Editing a nanobody against a DUF6966 domain-containing protein

The starting design was a nanobody (VHH) modelled against a largely helical face of a DUF6966 domain-containing protein from Pseudomonadota. All structures and outcomes here were computed, and none was checked by experiment.

Target sequence: MGPKTQELVSVLDELASVLESDGNTYWSGWVLKVRARLLNSDYSGIELLLSAYGGMGSLNDVVLGQNNKDGVIEWKPEHTGLNERFTVLSSKAWELASAIKRSQ

Starting design: EVQLVESGGGLVQAGGSLRLSCAASGFTKPIYFMDWYRQAPGKQRVVVASIDSDGGTQYSNSVKGRFTISRDNAKNTVYLQMNSLKPEDTAVYYCAASTLDRSTLIVTEYWGQGTQVTVSS

Predicted structure:
């Protein structure tokens, strides 16, 4: 496994943790599925991940730090920091996956 | 023994509808994702729709608004309702199931054998 792929796996670990900590289990699980493919040298994981940014349409729209109870949105106190971390990790994952795709 | 059995494929006219089913059996751990993939001739297998154990769904842009994924957790069965079918939807459709062990972060993926969908103009 190359250095960029090793770095991507580490970024995906952190991204899954951030998503899970906010209860976004769908995207946390998705990220872990990509990670599992990459750990098995299955580089279809790169296309799966990238599909979440354009084709599947939702990872770019994720907003963390919200509680939605009966249609009422409340912000968690840590929401700004949580979203900043998410944005950094999500952007890094895209950059690494794009670079890996170009080198194939 | 883990099994995923797809059904409901066939030949249909453009504009028509089909409903695919995938029954899962033999799983000893909860299934986290149930997904539909498709593979058109000469192309890579790509995800079409996904549903998690809480009912969260995602769709590829090419099928959004036309296809609906649903899940019956009691039967461990996933469905794909395909409306307004186009010749471009012609492919082998594969059911996939994923188990997730959150304590170890191990994901295991299982695949069905596929069902052919052919949409004629």
């Amino acid at each position: 496994m190359g250095p960029k792929t090793q770095e991507l796996v580490s970024v995906l670990d952190e991204l899954a943790s951030v998503l899970e900590s906010d209860g976004n289990t769908y995207w946390s699980g998705w990220v872990l599925k990509v990670r599992a493919r990459l750990l098995n040298s299955d580089y279809s994981g790169i296309e799966l991940l990238l599909s979440a940014y354009g084709g599947m349409g939702s990872l770019n729209d994720v907003v963390l730090g919200q509680n939605n109870k009966d249609g009422v949105i409340e912000w968690k106190p840590e929401h700004t920091g949580l979203n900043e971390r998410f944005t950094v990790l999500s952007s890094k994952a895209w950059e690494l996956a794009s670079a890996i795709k170009r080198s194939q | 023994e883990v099994q995923l059995v797809e059904s409901g494929g066939g030949l249909v006219q453009a504009g028509g509808s089909l409903r695919l089913s995938c029954a899962a059996s033999g799983f000893t751990k909860p299934i986290y994702f149930m997904d539909w993939y498709r593979q058109a001739p000469g192309k890579q297998r790509v995800v079409v729709a996904s549903i998690d154990s809480d009912g969260g769904t995602q769709y590829s842009n090419s099928v959004k608004g036309r296809f609906t994924i649903s899940r019956d957790n009691a039967k461990n069965t996933v469905y794909l309702q395909m409306n307004s079918l186009k010749p471009e939807d012609t492919a082998v459709y594969y059911c996939a199931a994923s188990t997730l062990d959150r304590s170890t972060l191990i994901v295991t993926e299982y695949w069905g054998q596929g069902t052919q969908v052919t949409v004629s103009s």

Numbering ran sequentially along each chain, without an antibody scheme. In the binder's CDR1, Y32 hydrogen-bonded to the backbone of target T25 and Y26, F33 lay against the adjoining helix surface, and D35 formed a salt bridge with target K33. CDR2 covered target Y26, W27 and W30, while CDR3 spanned target E20, L32, K33, A36 and R37. From the framework, Y37 hydrogen-bonded to target R37, and V47 rested on target W30 and L48. This design was the first template, meaning the best design so far, from which each variant was made.

Variant 1. R102G, when placed in the template, shifted predicted binding very unfavorably. In CDR3, R102 had formed a salt bridge with target E20. Glycine removed the charge and allowed more backbone freedom, and the binder could no longer be placed reliably. Either change may have been responsible, and the edit was dropped.

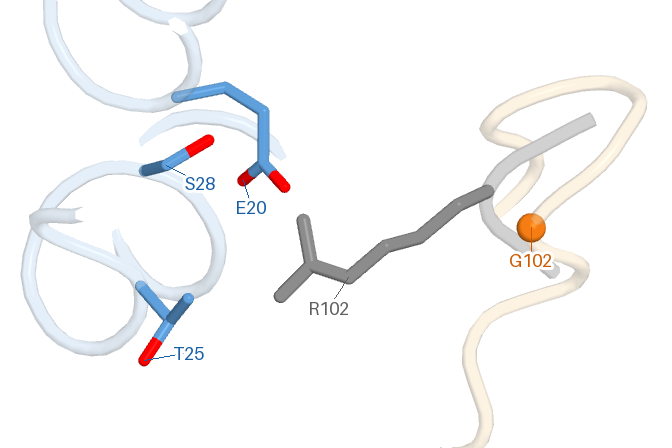
R102G beside target E20, T25 and S28, with the old side chain in gray, the new residue in orange and target residues in blue. Dashes in these pictures mark polar contacts in a single prediction; the text goes by what most predictions agree on, which may be fewer bonds.

Variant 2. The effect of E109L on modelled binding, judged against the template, was a large reduction. E109 in CDR3 had lain against target K33 and R37, forming a salt bridge with the latter. The variant's pose was uncertain, but leucine offered no charge to complement this basic patch, a likely reason for the loss. The template stood.

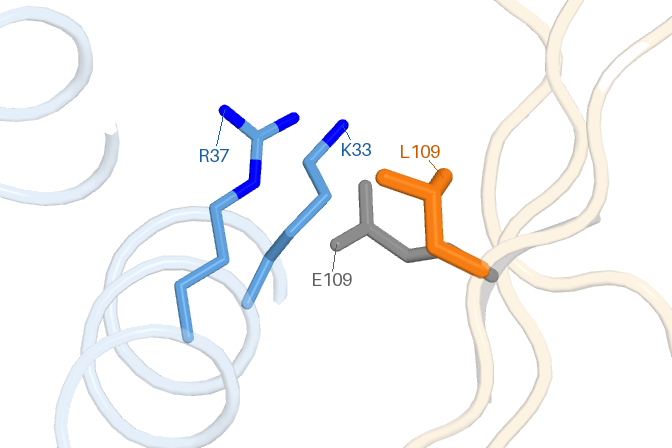
E109L laid onto the earlier design's pose, with target K33 and R37.

Variant 3. Per the model, binding after S98Y+E109Y moved far downward relative to the template. In CDR3, S98 had only grazed target K33, while E109 had paired with target R37. No dependable pose emerged. Two bulky rings may have crowded the site, or the lost charge may have been enough. Neither edit was kept.

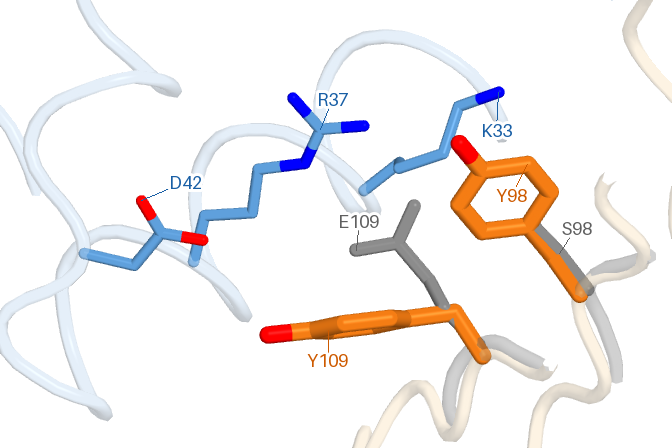
S98Y+E109Y laid onto the earlier design's pose, with target K33, R37 and D42.

Variant 4. Predicted binding under Y32L was severely impaired. Y32 in CDR1 had hydrogen-bonded to the backbone of target T25 and Y26, which a leucine side chain cannot do. That loss plausibly explained why the binder's position became uncertain, and tyrosine stayed.

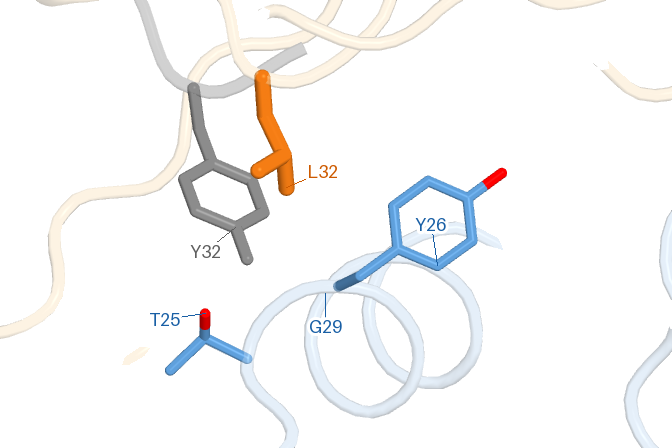
Y32L near target T25, Y26 and G29.

Variant 5. Q58A, introduced into the template, shifted computed binding unfavorably. Q58 in CDR2 had rested against target Y26 and W27, whereas alanine reached only the first. The position seemed to benefit from a side chain long enough to meet both rings, and the edit was set aside.

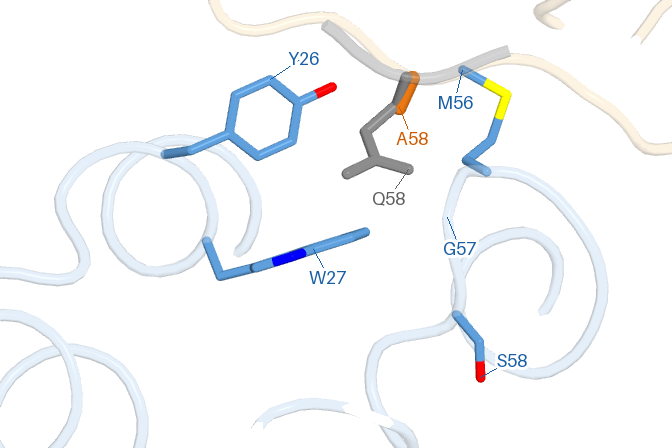
Q58A with target Y26, W27, M56, G57 and S58.

Variant 6. The predicted effect of S50G+G56I on binding was a large reduction from the template. In CDR2, S50 had sat against target W30, and G56 had brushed target Y26. The variant could not be positioned with confidence. Lost contact at binder position 50 or strain from replacing the loop glycine could have contributed, and both edits were discarded.

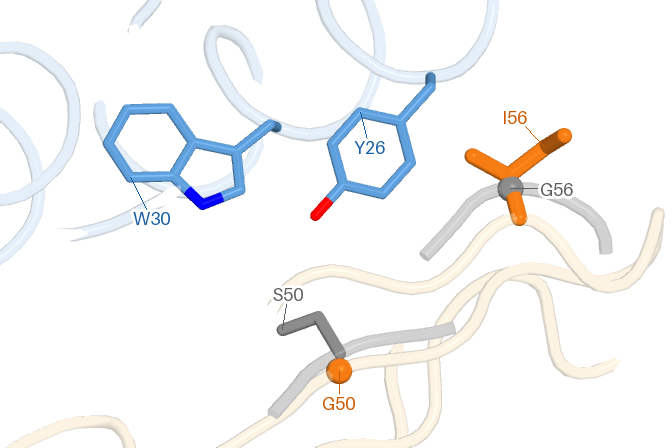
S50G+G56I beside target Y26 and W30.

Variant 7. Modelled binding after S50F+G56L moved sharply downward from the template. These edits put larger hydrophobic groups at the same CDR2 sites, facing target W30 and Y26, and left no trustworthy pose. Such groups often suit aromatic surfaces, so lack of room at either site was a possible cause. The template was unchanged.

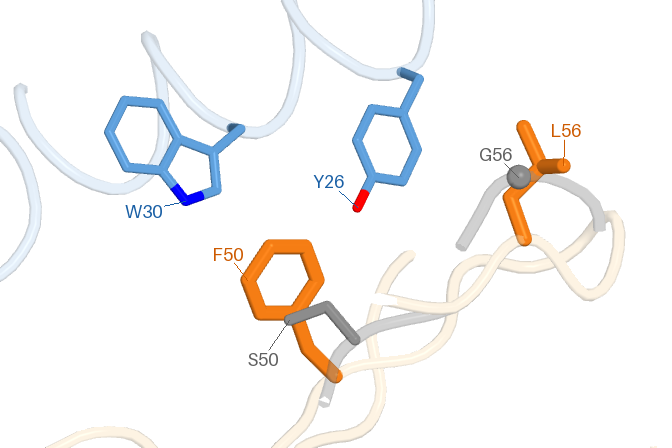
S50F+G56L beside target Y26 and W30.

Variant 8. Expected binding under V107W was greatly impaired. V107 in CDR3 had nestled among target L32, K33 and A36. The variant's placement was unreliable, suggesting that an indole ring was too large for a spot so close to the helix. Valine was retained.

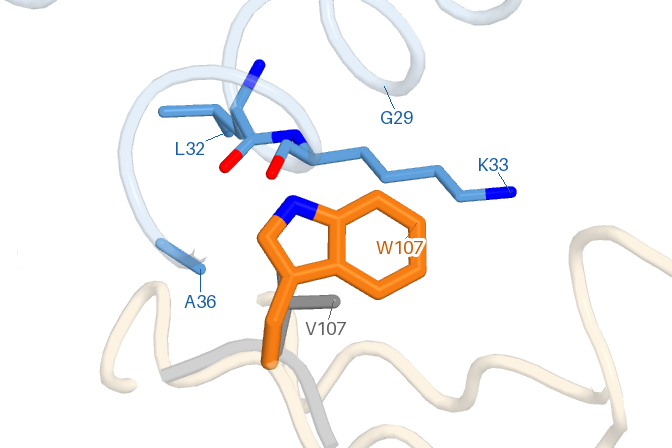
V107W with target G29, L32, K33 and A36.

Variant 9. D52Y+D54F, when placed in the template, shifted predicted binding strongly for the worse. In CDR2, D52 had contacted target Y26, and D54 had only skimmed target T25. Exchanging two small acids for aromatics altered both bulk and charge, and without a credible pose the cause remained open. The pair was dropped.

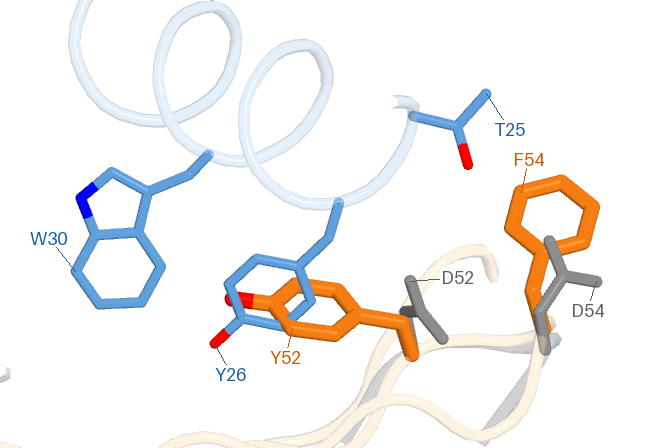
D52Y+D54F laid onto the earlier design's pose, with target T25, Y26 and W30.

Variant 10. The effect of R102S+L105Q on computed binding was a steep reduction against the template. In CDR3, serine could not replace the salt bridge from R102 to target E20, and glutamine put a polar group where L105 had met target L32. The pose was uncertain. Given variant 1, losing arginine might have sufficed, and neither edit was carried forward.

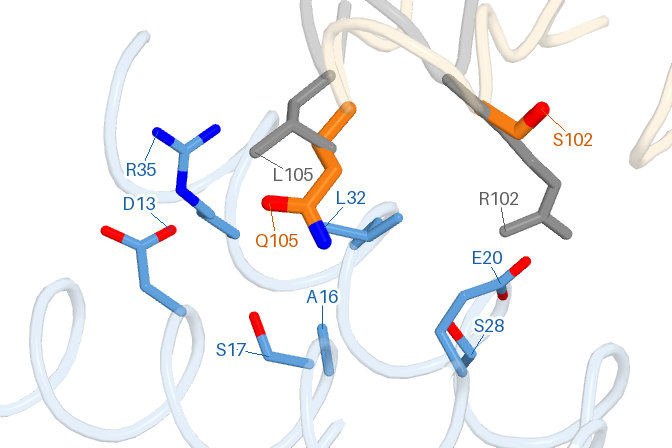
R102S+L105Q with target residues including E20, L32 and R35.

Variant 11. Per the model, binding after Q58A+V107I fell far below that of the template, which was kept. Binder Q58 had touched target Y26 and W27, and binder V107 had touched target L32, K33 and A36. No reliable pose remained. Because Q58A alone had cost less, even isoleucine's extra carbon may have been hard to accommodate, at least in this combination.

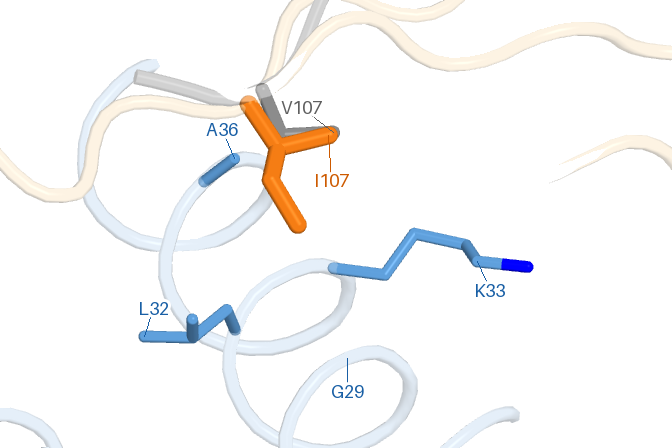
V107I with target G29, L32, K33 and A36.

Variant 12. Predicted binding under L100F+E109T was heavily impaired. In CDR3, L100 had leaned on target L32, and E109 had met target K33 and R37. The new contacts could not be read with confidence. A missing acid again accompanied a large loss, although the bulkier phenylalanine may also have mattered. Both edits were left behind.

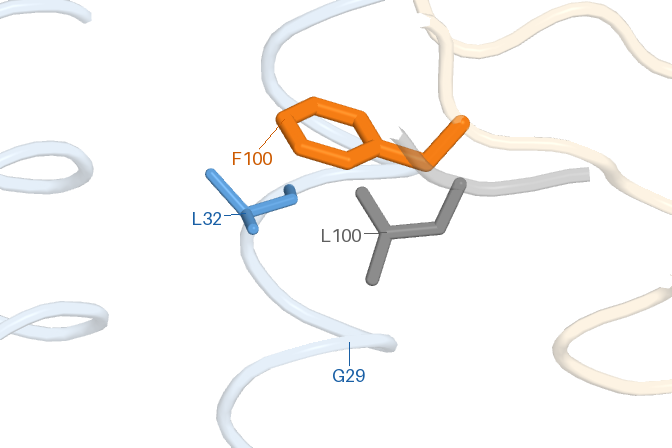
L100F laid onto the earlier design's pose, with target G29 and L32.

Variant 13. L105Y, when placed in the template, shifted predicted binding favorably. Leucine at this CDR3 position had contacted target L32, and tyrosine kept that contact while extending to target R35. A flat ring can lie along both leucine and arginine side chains, so broader coverage of the helix probably explained the gain. This variant became the template.

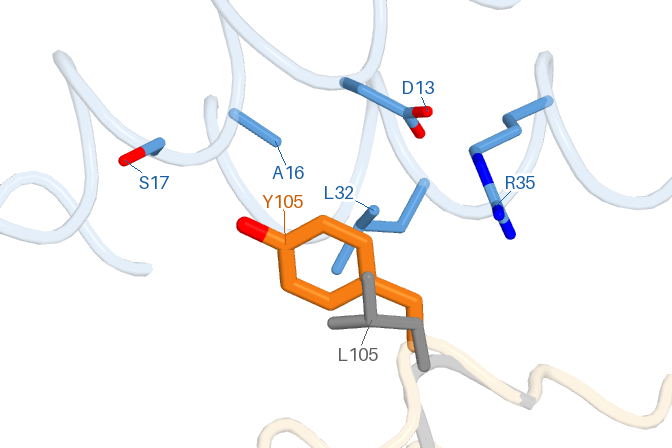
L105Y with target D13, A16, S17, L32 and R35.

Variant 14. The effect of S50P+Y105W on modelled binding, judged against the new template, was an improvement. Binder W105 kept tyrosine's contacts with target L32 and R35, reached target D13 and A16, and hydrogen-bonded to target E20. In CDR2, S50 had hydrogen-bonded to target Y26 in this template, whereas proline rested on target W30. Elsewhere, binder Y32 gained contact with target G29, and binder R102 lost its packing against target E20. The indole appeared to bridge two helices, and proline may have offered a compact nonpolar fit, but their contributions were not separated. Both were carried forward.

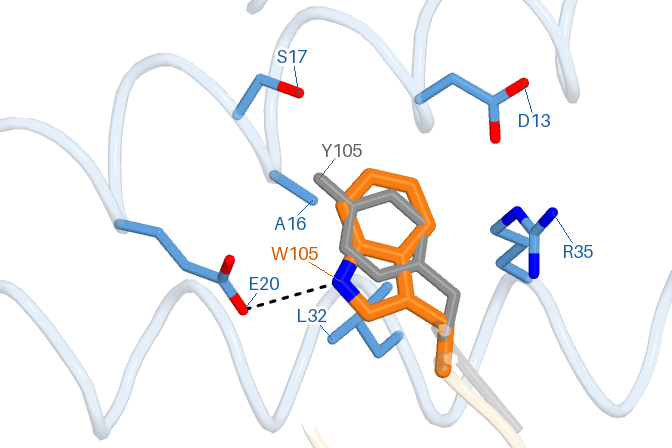
Y105W with target D13, A16, S17, E20, L32 and R35.

Variant 15. Per the model, binding after Q58R+S98D moved upward relative to the template. Binder Q58 had by now both contacted target Y26 and W27 and hydrogen-bonded to the backbone of target G57. Arginine preserved these interactions and added a bond to the backbone of target S51. In CDR3, D98 turned serine's glancing contact with target K33 into a salt bridge. Binder Y32 lost contact with target G29, as did binder V47 with target W30. The new polar interactions presumably outweighed those losses, though neither edit was tested alone. Both entered the template.

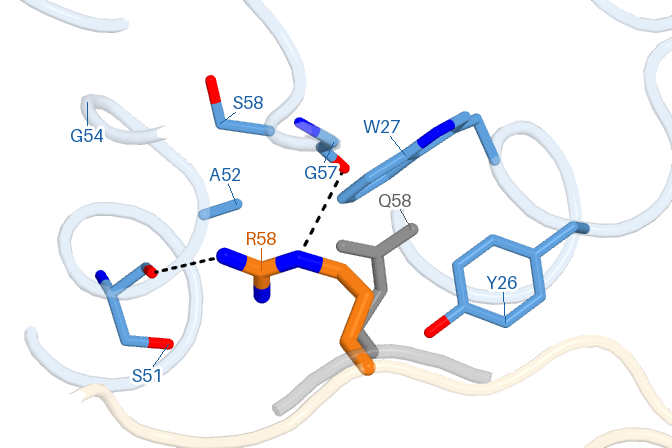
Q58R with target residues including Y26, W27, S51 and G57.

Variant 16. Computed binding under F33I was severely impaired. F33 in CDR1 had sat among target Y26, G29, W30 and K33, where the glycine left room for a ring to approach the helix. Shorter, branched isoleucine probably filled that space poorly, and the binder's placement became doubtful. Phenylalanine stayed.

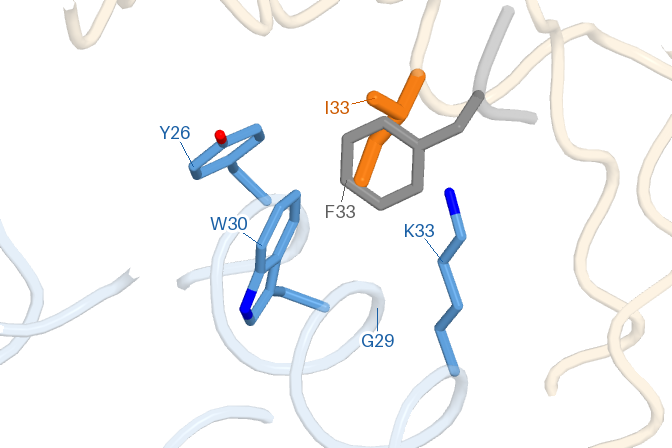
F33I among target Y26, G29, W30 and K33.

Variant 17. R58V, introduced into the template, shifted predicted binding very unfavorably. In CDR2, valine touched target Y26, W27, M56 and G57, and its backbone hydrogen-bonded to target Y26. Binder V47 also regained contact with target W30. However, arginine's bonds to the backbone of target S51 and G57 were gone, suggesting that reach and hydrogen-bond donation mattered more than added nonpolar contact. The edit was dropped.

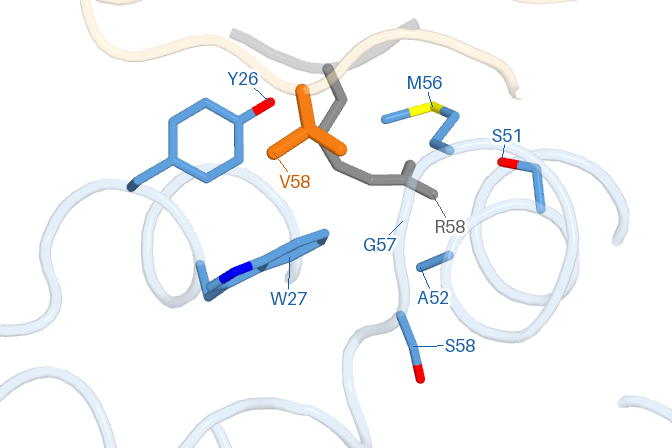
R58V with target residues including Y26, W27, S51, M56 and G57.

The best design overall was variant 15, which carried S50P+Q58R+S98D+L105W relative to the start. Its predicted binding was far better than the starting design's, and its interface was modelled with confidence.

Final design: EVQLVESGGGLVQAGGSLRLSCAASGFTKPIYFMDWYRQAPGKQRVVVAPIDSDGGTRYSNSVKGRFTISRDNAKNTVYLQMNSLKPEDTAVYYCAADTLDRSTWIVTEYWGQGTQVTVSS

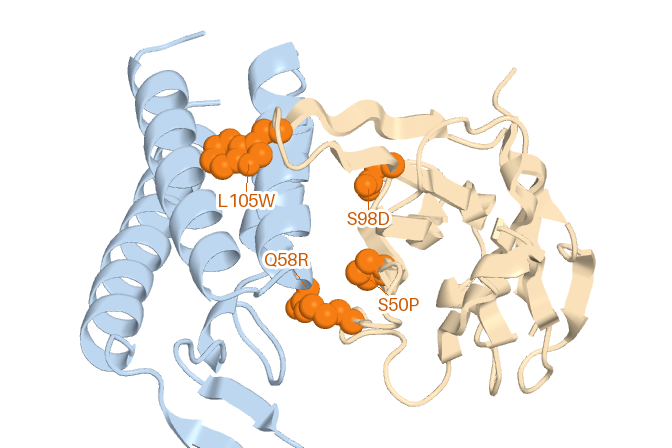
The whole final complex, with the target in pale blue, the binder in pale orange and side chains that differ from the start as orange spheres.

The predictions favored a binder that covered the target's exposed helices with aromatic rings and matched the charges around them. In CDR1, that meant F33 over target G29 and W30, and Y32 bonding to the backbone of target T25 and Y26. Binder position 105 favored a large aromatic, with tryptophan in the best design reaching from target L32 and R35 to target D13, A16 and E20. Binder position 58 favored a long hydrogen-bond donor that could pass target Y26 and W27 to reach the backbone beyond. Acids at binder positions 35, 98 and 109 complemented target K33 and R37, while binder R102 paired with target E20.

Compact nonpolar side chains completed the favored interface: binder P50 on target W30, and binder L100 and V107 on target L32. The predictions disfavored removing the charge at binder position 102 or 109, replacing the CDR1 rings with aliphatic groups, shortening residue 58 or enlarging residue 107. Added hydrophobic bulk in CDR2 also fared poorly, although that evidence came only from paired edits.